The target was a CENP-V/GFA domain-containing protein from Colletotrichum, possibly a single domain of it: MSDTLACQTLINGSCLCGAVKYTIAGGYALTVLCHCNSCRKFTGSSFGANSLVDRAADLTGLVVNQNLTVHDLESKISVYTASTAESGTSLARSFCSACGSSLFVANNALPNQVAVTSGSMDNVQGGHDADNDKMWKPKLEFFCKRKATWLATEGTVQRDSM

The starting binder was a 122-residue nanobody (VHH), numbered here sequentially and not by an antibody scheme: QVQLQESGGGSVQAGGSLKLSCAASGRTSSISTMGWFRQAPGQDREFVATIFMYGVTDYADSVKGRFTISRDNAKNTGYLQMNSLKPEDTAVYYCAASPGLLAYLVERFQYWGQGTQVTVSS

Predicted structure:
């Protein structure tokens, strides 16, 4: 198996109007459902669905790797930042100002990672498995005490907090 | 700045079990992902299992259902429980760690143990 051609996953994504585009290269995105109120409001849904992506390379290592590349030639990305005074933690939520699509969430406590809204991911290419369903399937859920009683999920690690 | 130390390797007959441990020390707060790789003589180092932040796991197809990866964050220790061992599982097993969330490939792991030998005889 290690002698076969390597499979490289490339994920393309965009906002609804197409003004903002991005690619996720070189890896696996960990998809998470978040049942907190902020994720509900950001997405306009009963929960948030985000795919976690490594953003920055290890600055002390031999490999420098940026998995997420964003193309915003018309400068349509707007950011809303919310902070928690107690911890100094802030979340920056990025969206398209032209069409309103929710796109990214960055947590300053996790500077080497970014969340991409799973609904903004368009397709998987370059791999054996081009099934977008596997790309979006969640493996983890946060804030499960707030999970809607009518919602059932399978195969996730469930947490009451983040 | 992270040091990894494997233990628990050895010899066992086919069908037997072993549990490997990987103790991490140093700047362990920078570890998001722990993984296990193995290398048989004359072969490339091969992915075995990974455990991400928050306890999400994934496995190579060749070990699914037989091996279980886990971690104890309070002890900064990862584990690989290996059941129903086959002679084909004979290899040096390496513990690895990464600050990155997405670490399946060898080049995505920055920290490595020295390896522990597992030998499965028929």

The site was formed mainly by strands and loops. In the starting model, Tyr54 and Val56 of the binder's CDR2 loop covered a largely nonpolar patch around target Leu30, Leu140, Phe142 and Val157, while binder Asp58 formed a salt bridge with target Lys139. In CDR3, Leu101, Leu102 and Tyr104 lay along target residues 28–30 and Leu52. Both binder leucines made backbone hydrogen bonds to target Asp54, which also paired with binder Arg108.

All structures and outcomes were computed, not measured, with binding judged from the modelled interfaces. Substitutions refer to the binder, and each design was built on and compared with the best design so far.

Tyr54Leu had a strongly negative predicted effect. The tyrosine had rested against target Leu140, Phe142, Arg159 and Met162, whereas the leucine variant could not be placed reliably on the target. Leucine is nonpolar but lacks a broad, flat ring, which this patch may need.

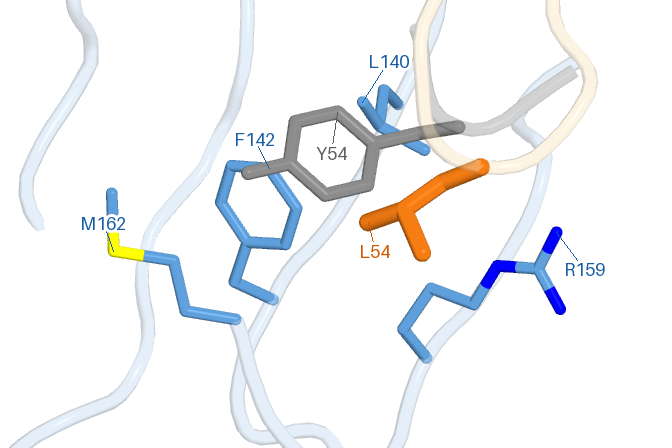
Tyr54Leu is shown with the old side chain in gray, the new one in orange, and target Leu140, Phe142, Arg159 and Met162 in blue. These views use one predicted model apiece and draw its polar contacts as dashes; only those that persist from model to model count as bonds in the text.

With Tyr54Ile/Gly100Arg, computed binding went down sharply, and no dependable complex emerged. The ring beside target Leu140 and Phe142 was again removed, while a long, charged side chain replaced a glycine that had only grazed target Asp54. Either change could have been responsible.

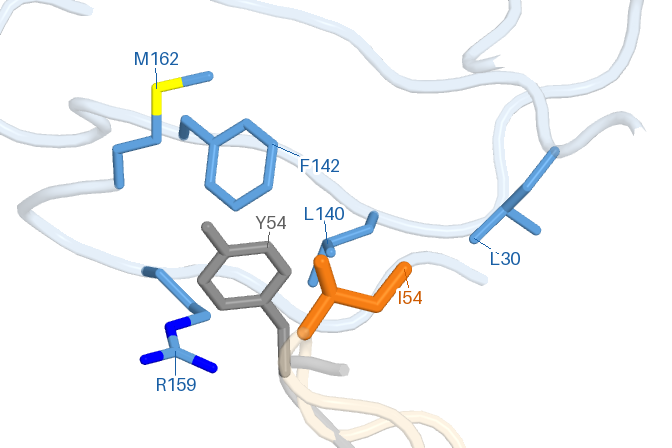
Tyr54Ile is shown near target Leu30, Leu140, Phe142, Arg159 and Met162.

Val56Arg sent computed binding far down and left the binder's position uncertain. Valine had nestled among target Leu30, Lys139, Leu140 and Val157. Arginine probably brought too much bulk to this mostly nonpolar spot, along with a positive charge close to the target lysine.

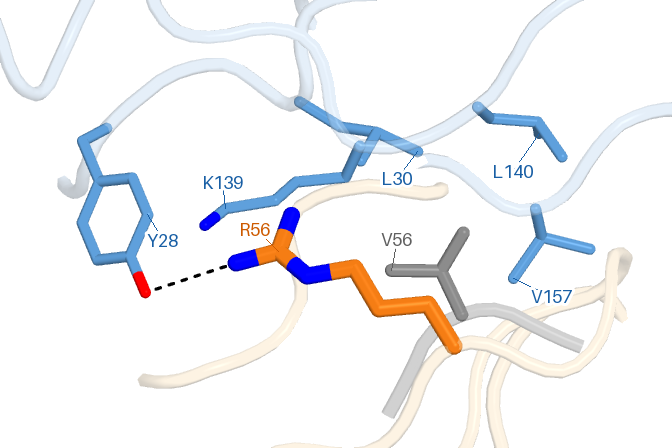
Val56Arg is shown among target Tyr28, Leu30, Lys139, Leu140 and Val157.

The predicted effect of Tyr54Met/Gly55Asn/Leu102Tyr was negative. A flexible chain replaced the ring at binder position 54, a side chain appeared near target Val157, and the leucine against target Tyr28 and Ala29 became bulkier. Without a trustworthy model, these effects could not be separated.

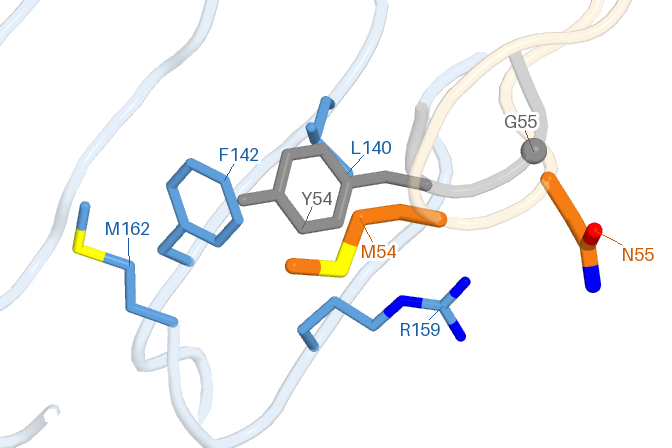
Tyr54Met and Gly55Asn are shown with target Leu140, Phe142, Arg159 and Met162.

For Val56Ile/Arg108Asn/Gln110Arg, computed binding went down, and the new contacts were unresolved. Binder Arg108 had made a salt bridge with target Asp54 and a hydrogen bond to the backbone of target Gly26; neutral asparagine could not keep the charge pairing. Isoleucine may also have crowded the valine's niche, while binder Gln110 had had no stable contact to lose.

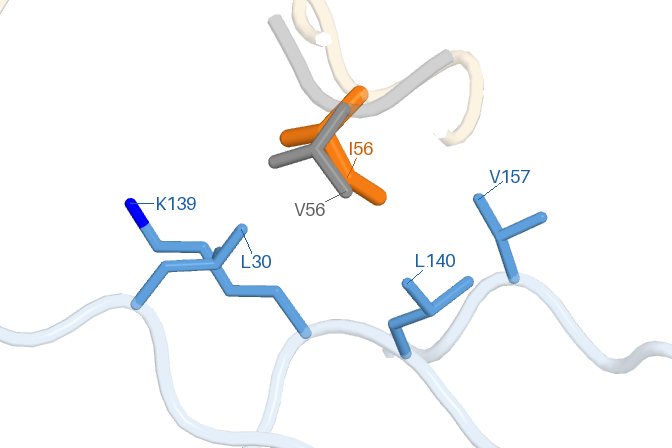
Val56Ile is shown with target Leu30, Lys139, Leu140 and Val157.

Phe52Ala/Gly100Tyr/Leu102Ala also had a negative predicted effect, with no well-defined binding arrangement. Binder Phe52 had made no consistent target contact, but shortening Leu102 removed nonpolar surface facing target Tyr28 and Ala29. A tyrosine at position 100 might also have lacked room beside target Asp54.

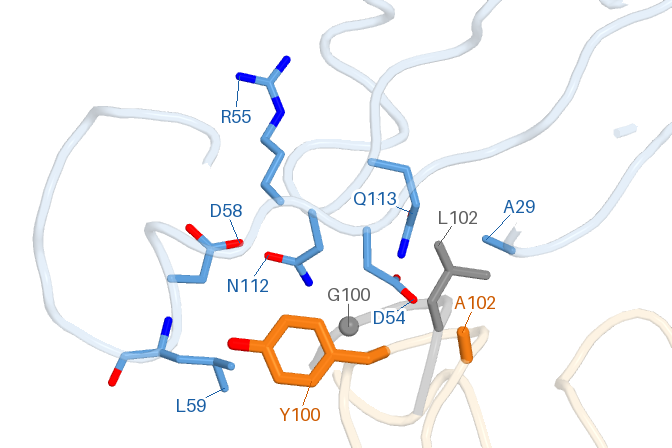
Leu102Ala and Gly100Tyr are shown with nearby target residues, including Ala29, Asp54, Asn112 and Gln113.

With Phe109Tyr, computed binding went up, making this the best design so far. Neither ring touched the target consistently, so direct contacts did not explain the gain. The binder shifted on the target, and the added hydroxyl may have acted indirectly through the conformation of CDR3.

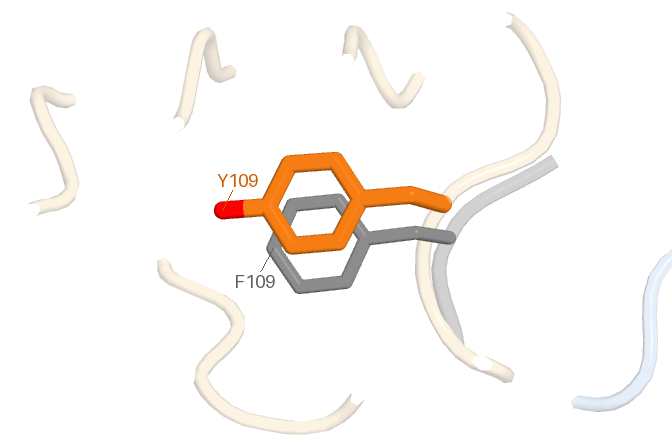
Phe109Tyr is shown with no target residue close enough to be drawn.

The predicted effect of Tyr54Phe/Leu105Lys/Glu107His was positive, and all three substitutions were carried forward alongside Tyr109. Phenylalanine kept the tyrosine's partners and added target Leu110, suggesting that the hydroxyl was dispensable. Binder position 105 traded packing against target Cys7 for a marginal contact with Asp3, and position 107 lost its faint contact with target Leu62 and Val63.

As the binder moved, its Ser32 and Pro99 engaged target Asn112, and its Leu101 reached target Tyr28. No single substitution could be credited.

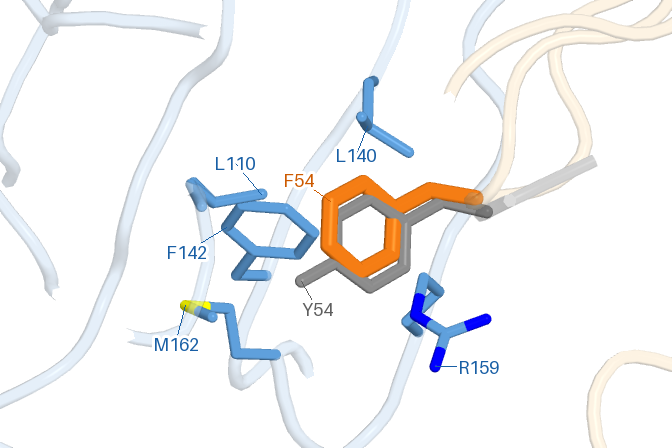
Tyr54Phe is shown against target Leu110, Leu140, Phe142, Arg159 and Met162.

Computed binding went down with Tyr104Phe/His107Glu. Binder Tyr104 had by then come to lie against target Asp3, a contact that phenylalanine did not keep; position 107 stayed clear of the target either way. In the shifted complex, binder Pro99 gained target Leu59, but the new Ser32 and Leu101 contacts disappeared. The hydroxyl may have helped at this polar edge, although its removal was not tested alone.

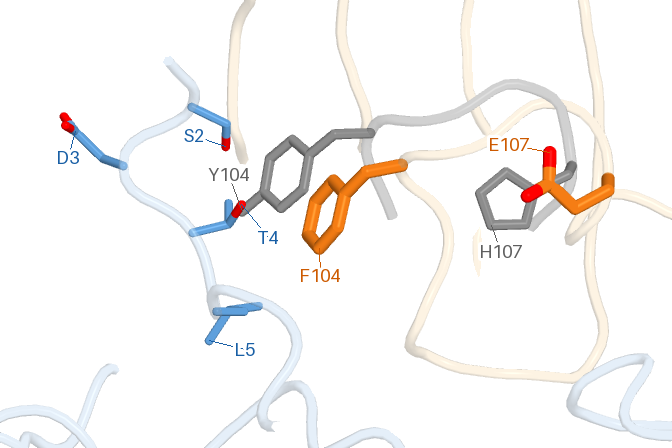
Tyr104Phe and His107Glu are shown with target Ser2, Asp3, Thr4 and Leu5.

Met53Phe had a large negative predicted effect, and the complex could no longer be modelled with confidence. Methionine had leaned on target Leu110. A rigid ring may have been too bulky for that space or may have disturbed neighbouring binder Phe54.

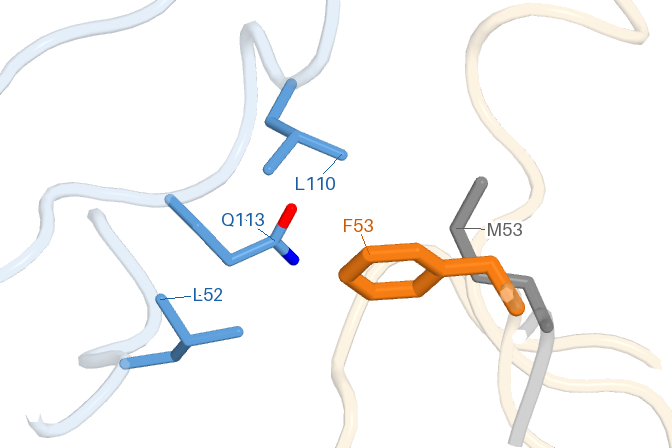
Met53Phe is shown near target Leu52, Leu110 and Gln113.

Phe54Leu/Val56Pro/Tyr104Arg brought computed binding down. Leucine still reached target Leu110, Leu140 and Phe142, but lost Met162 and replaced packing against Arg159 with a backbone hydrogen bond. Proline lost target Lys139 and Val157, and the new arginine only skimmed target Asp3. A salt bridge from binder Arg108 to that aspartate apparently did not offset the thinner CDR2 packing.

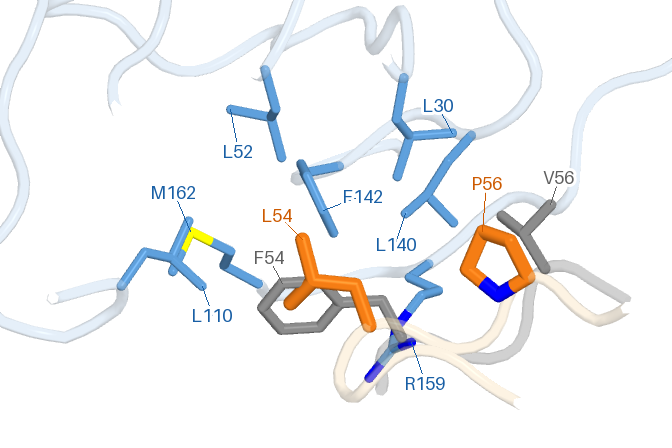
Phe54Leu and Val56Pro are shown with target residues including Leu30, Leu110, Leu140 and Phe142.

Met53Ile left computed binding essentially unchanged, and methionine was retained. The contact with target Leu110 vanished, as did those of binder Ser32 and Pro99 with target Asn112, while binder Gln110 gained target Val63. Touching Leu110 from position 53 thus seemed optional, consistent with phenylalanine having been too large.

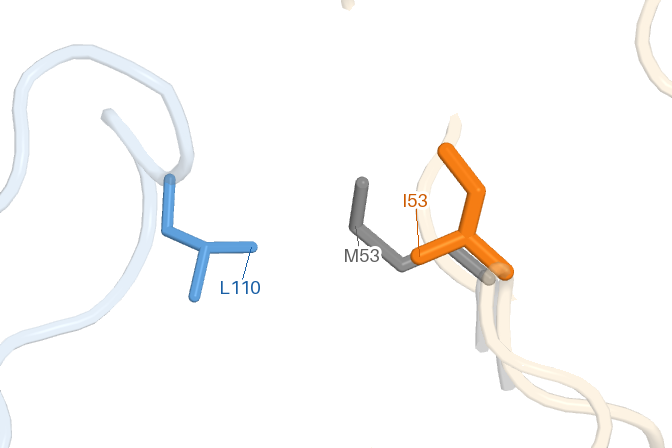
Met53Ile is shown beside target Leu110.

For Pro99Tyr/Leu101Glu, the predicted effect was strongly negative, with no reliable placement of the binder. Proline had contacted target Ala57 and made backbone hydrogen bonds to Asn112 and Gln113. Leucine had filled a hollow lined by target residues 28–30, 52–54 and Gln113. Glutamate would put a negative charge among nonpolar groups and beside target Asp54, while tyrosine could have reshaped the loop.

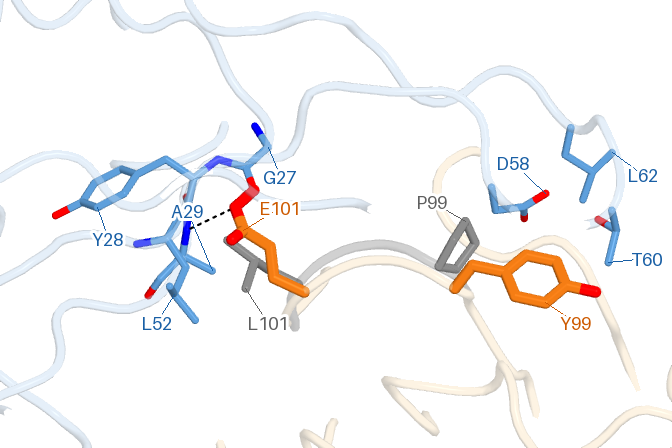
Leu101Glu and Pro99Tyr are shown with target residues including Tyr28, Ala29, Leu52 and Asp58.

With Pro99Lys/Gly100His/Leu101Asn, computed binding went down. Lysine kept only glancing contacts in place of proline's hydrogen bonds, and histidine settled against target Asp54. Asparagine preserved the backbone bond to Asp54 and bonded to the backbones of target Tyr28 and Leu52, but lost most of leucine's packing. Polar bonds seemed a poor exchange for filling this hollow, although the other substitutions may have contributed.

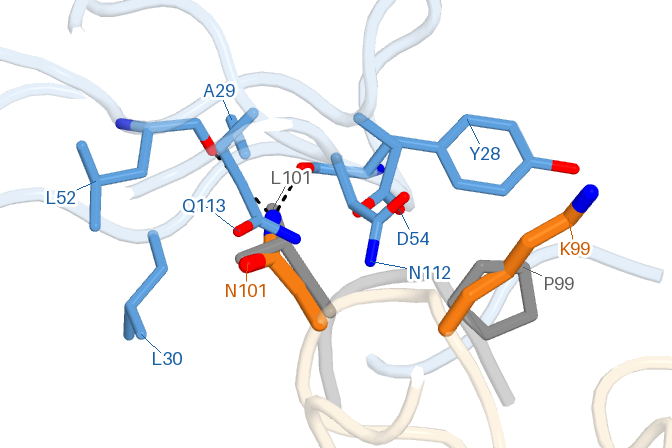
Leu101Asn and Pro99Lys are shown with target residues including Tyr28, Leu30, Leu52, Asp54 and Asn112.

Phe52Leu/Ala103Arg had a positive predicted effect and became the best design so far. Binder Phe52 had come to touch target Leu30, Leu52 and Gln113, of which the smaller leucine kept only Leu30. Where alanine had made no lasting contact, arginine hydrogen-bonded to the backbone of target Ala29, despite lying near the like charge of target Lys139.

The binder shifted, and its Leu102 regained target Ala29 and the backbone bond to Asp54. These gains may have outweighed the loss of hydrogen bonds to target Asn112 and of the contact between binder Phe54 and target Met162.

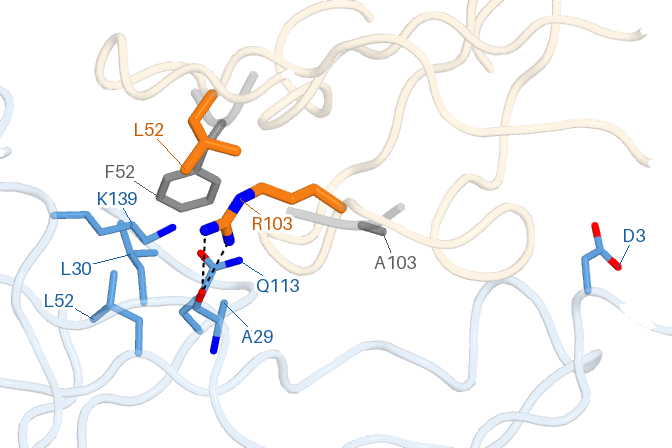
Phe52Leu and Ala103Arg are shown with target residues including Ala29, Leu30, Leu52, Gln113 and Lys139.

Arg103Ser made computed binding go down. Serine, apparently too short, lost the bond to the backbone of target Ala29. The complex shifted, restoring some packing by binder Phe54 and Leu101 but weakening the hold of binder Leu52 and Leu102. This single change suggested that arginine's reach was worth its proximity to target Lys139.

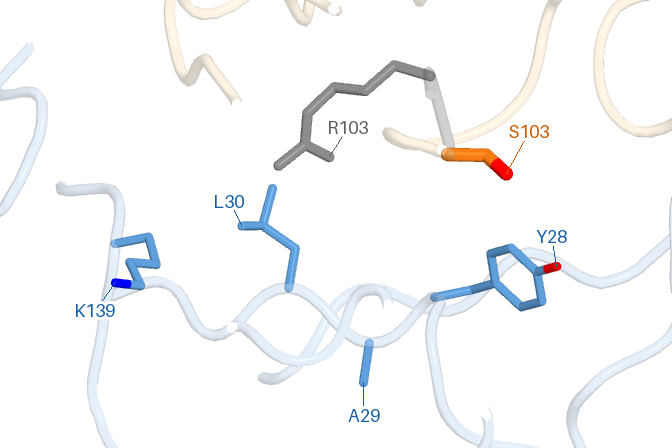
Arg103Ser is shown near target Tyr28, Ala29, Leu30 and Lys139.

Computed binding went down steeply with Leu52Gly/Gly55Ile/Arg108Lys, and the binding geometry became uncertain. Glycine removed the side chain touching target Leu30, and isoleucine added branched bulk near target Val157, possibly straining CDR2. Binder Arg108 by then only brushed target Gly26, so the CDR2 changes were the likelier, though unproven, cause.

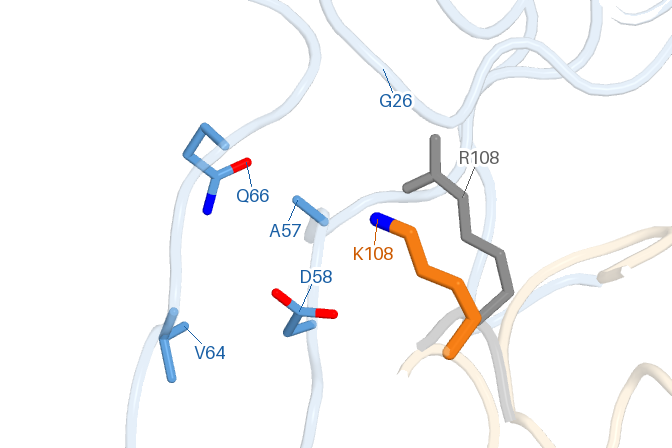
Arg108Lys is shown with target Gly26, Ala57, Asp58, Val64 and Gln66.

The predicted effect of Phe54Val/Lys105Met/Gln110Arg was negative. Valine kept target Leu140 but no longer reached Leu110 or Phe142. Methionine picked up target Cys7, and arginine exchanged glutamine's slight contact with target Thr60 for packing against Leu59. These peripheral gains apparently could not replace the ring.

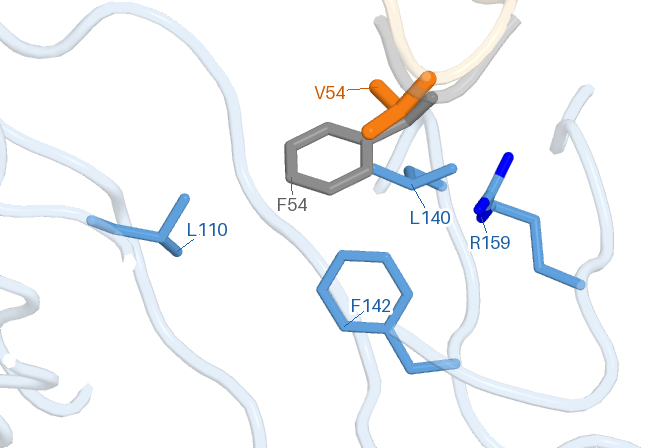
Phe54Val is shown with target Leu110, Leu140, Phe142 and Arg159.

The best design overall carried Phe52Leu/Tyr54Phe/Ala103Arg/Leu105Lys/Glu107His/Phe109Tyr. Its interface was modelled with confidence, and its computed binding was far above that of the starting nanobody: QVQLQESGGGSVQAGGSLKLSCAASGRTSSISTMGWFRQAPGQDREFVATILMFGVTDYADSVKGRFTISRDNAKNTGYLQMNSLKPEDTAVYYCAASPGLLRYKVHRYQYWGQGTQVTVSS

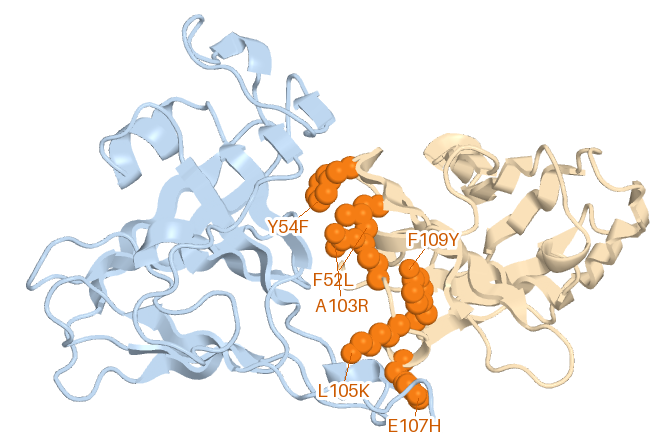
The whole final complex is shown with the target in pale blue, the binder in pale orange, and side chains that differ from the start as orange spheres.

In CDR2, the predictions favored an aromatic ring at binder position 54 against target Leu110, Leu140 and Phe142, with compact Val56 beside target Lys139, Leu140 and Val157. Binder Leu52 added nonpolar contact with target Leu30, and position 53 accepted methionine or isoleucine.

In CDR3, they favored Leu101 against target Leu30, Leu52 and Gln113, and Leu102 against target Ala29, with both backbones bonded to target Asp54. Around this core, binder Pro99 bonded through its backbone to target Gln113, Arg103 reached the backbone of target Ala29, and Tyr104 hydrogen-bonded to target Lys139. Binder Tyr109 appeared to help indirectly.

Single substitutions argued against leucine at binder position 54, arginine at 56, phenylalanine at 53 and serine at 103. Less directly, combined substitutions argued against other nonaromatic residues at 54, polar or charged residues at 101, and replacing Pro99, Gly55 or Gly100. Overall, the predictions favored closely fitted nonpolar side chains, supported by hydrogen bonds involving the backbone.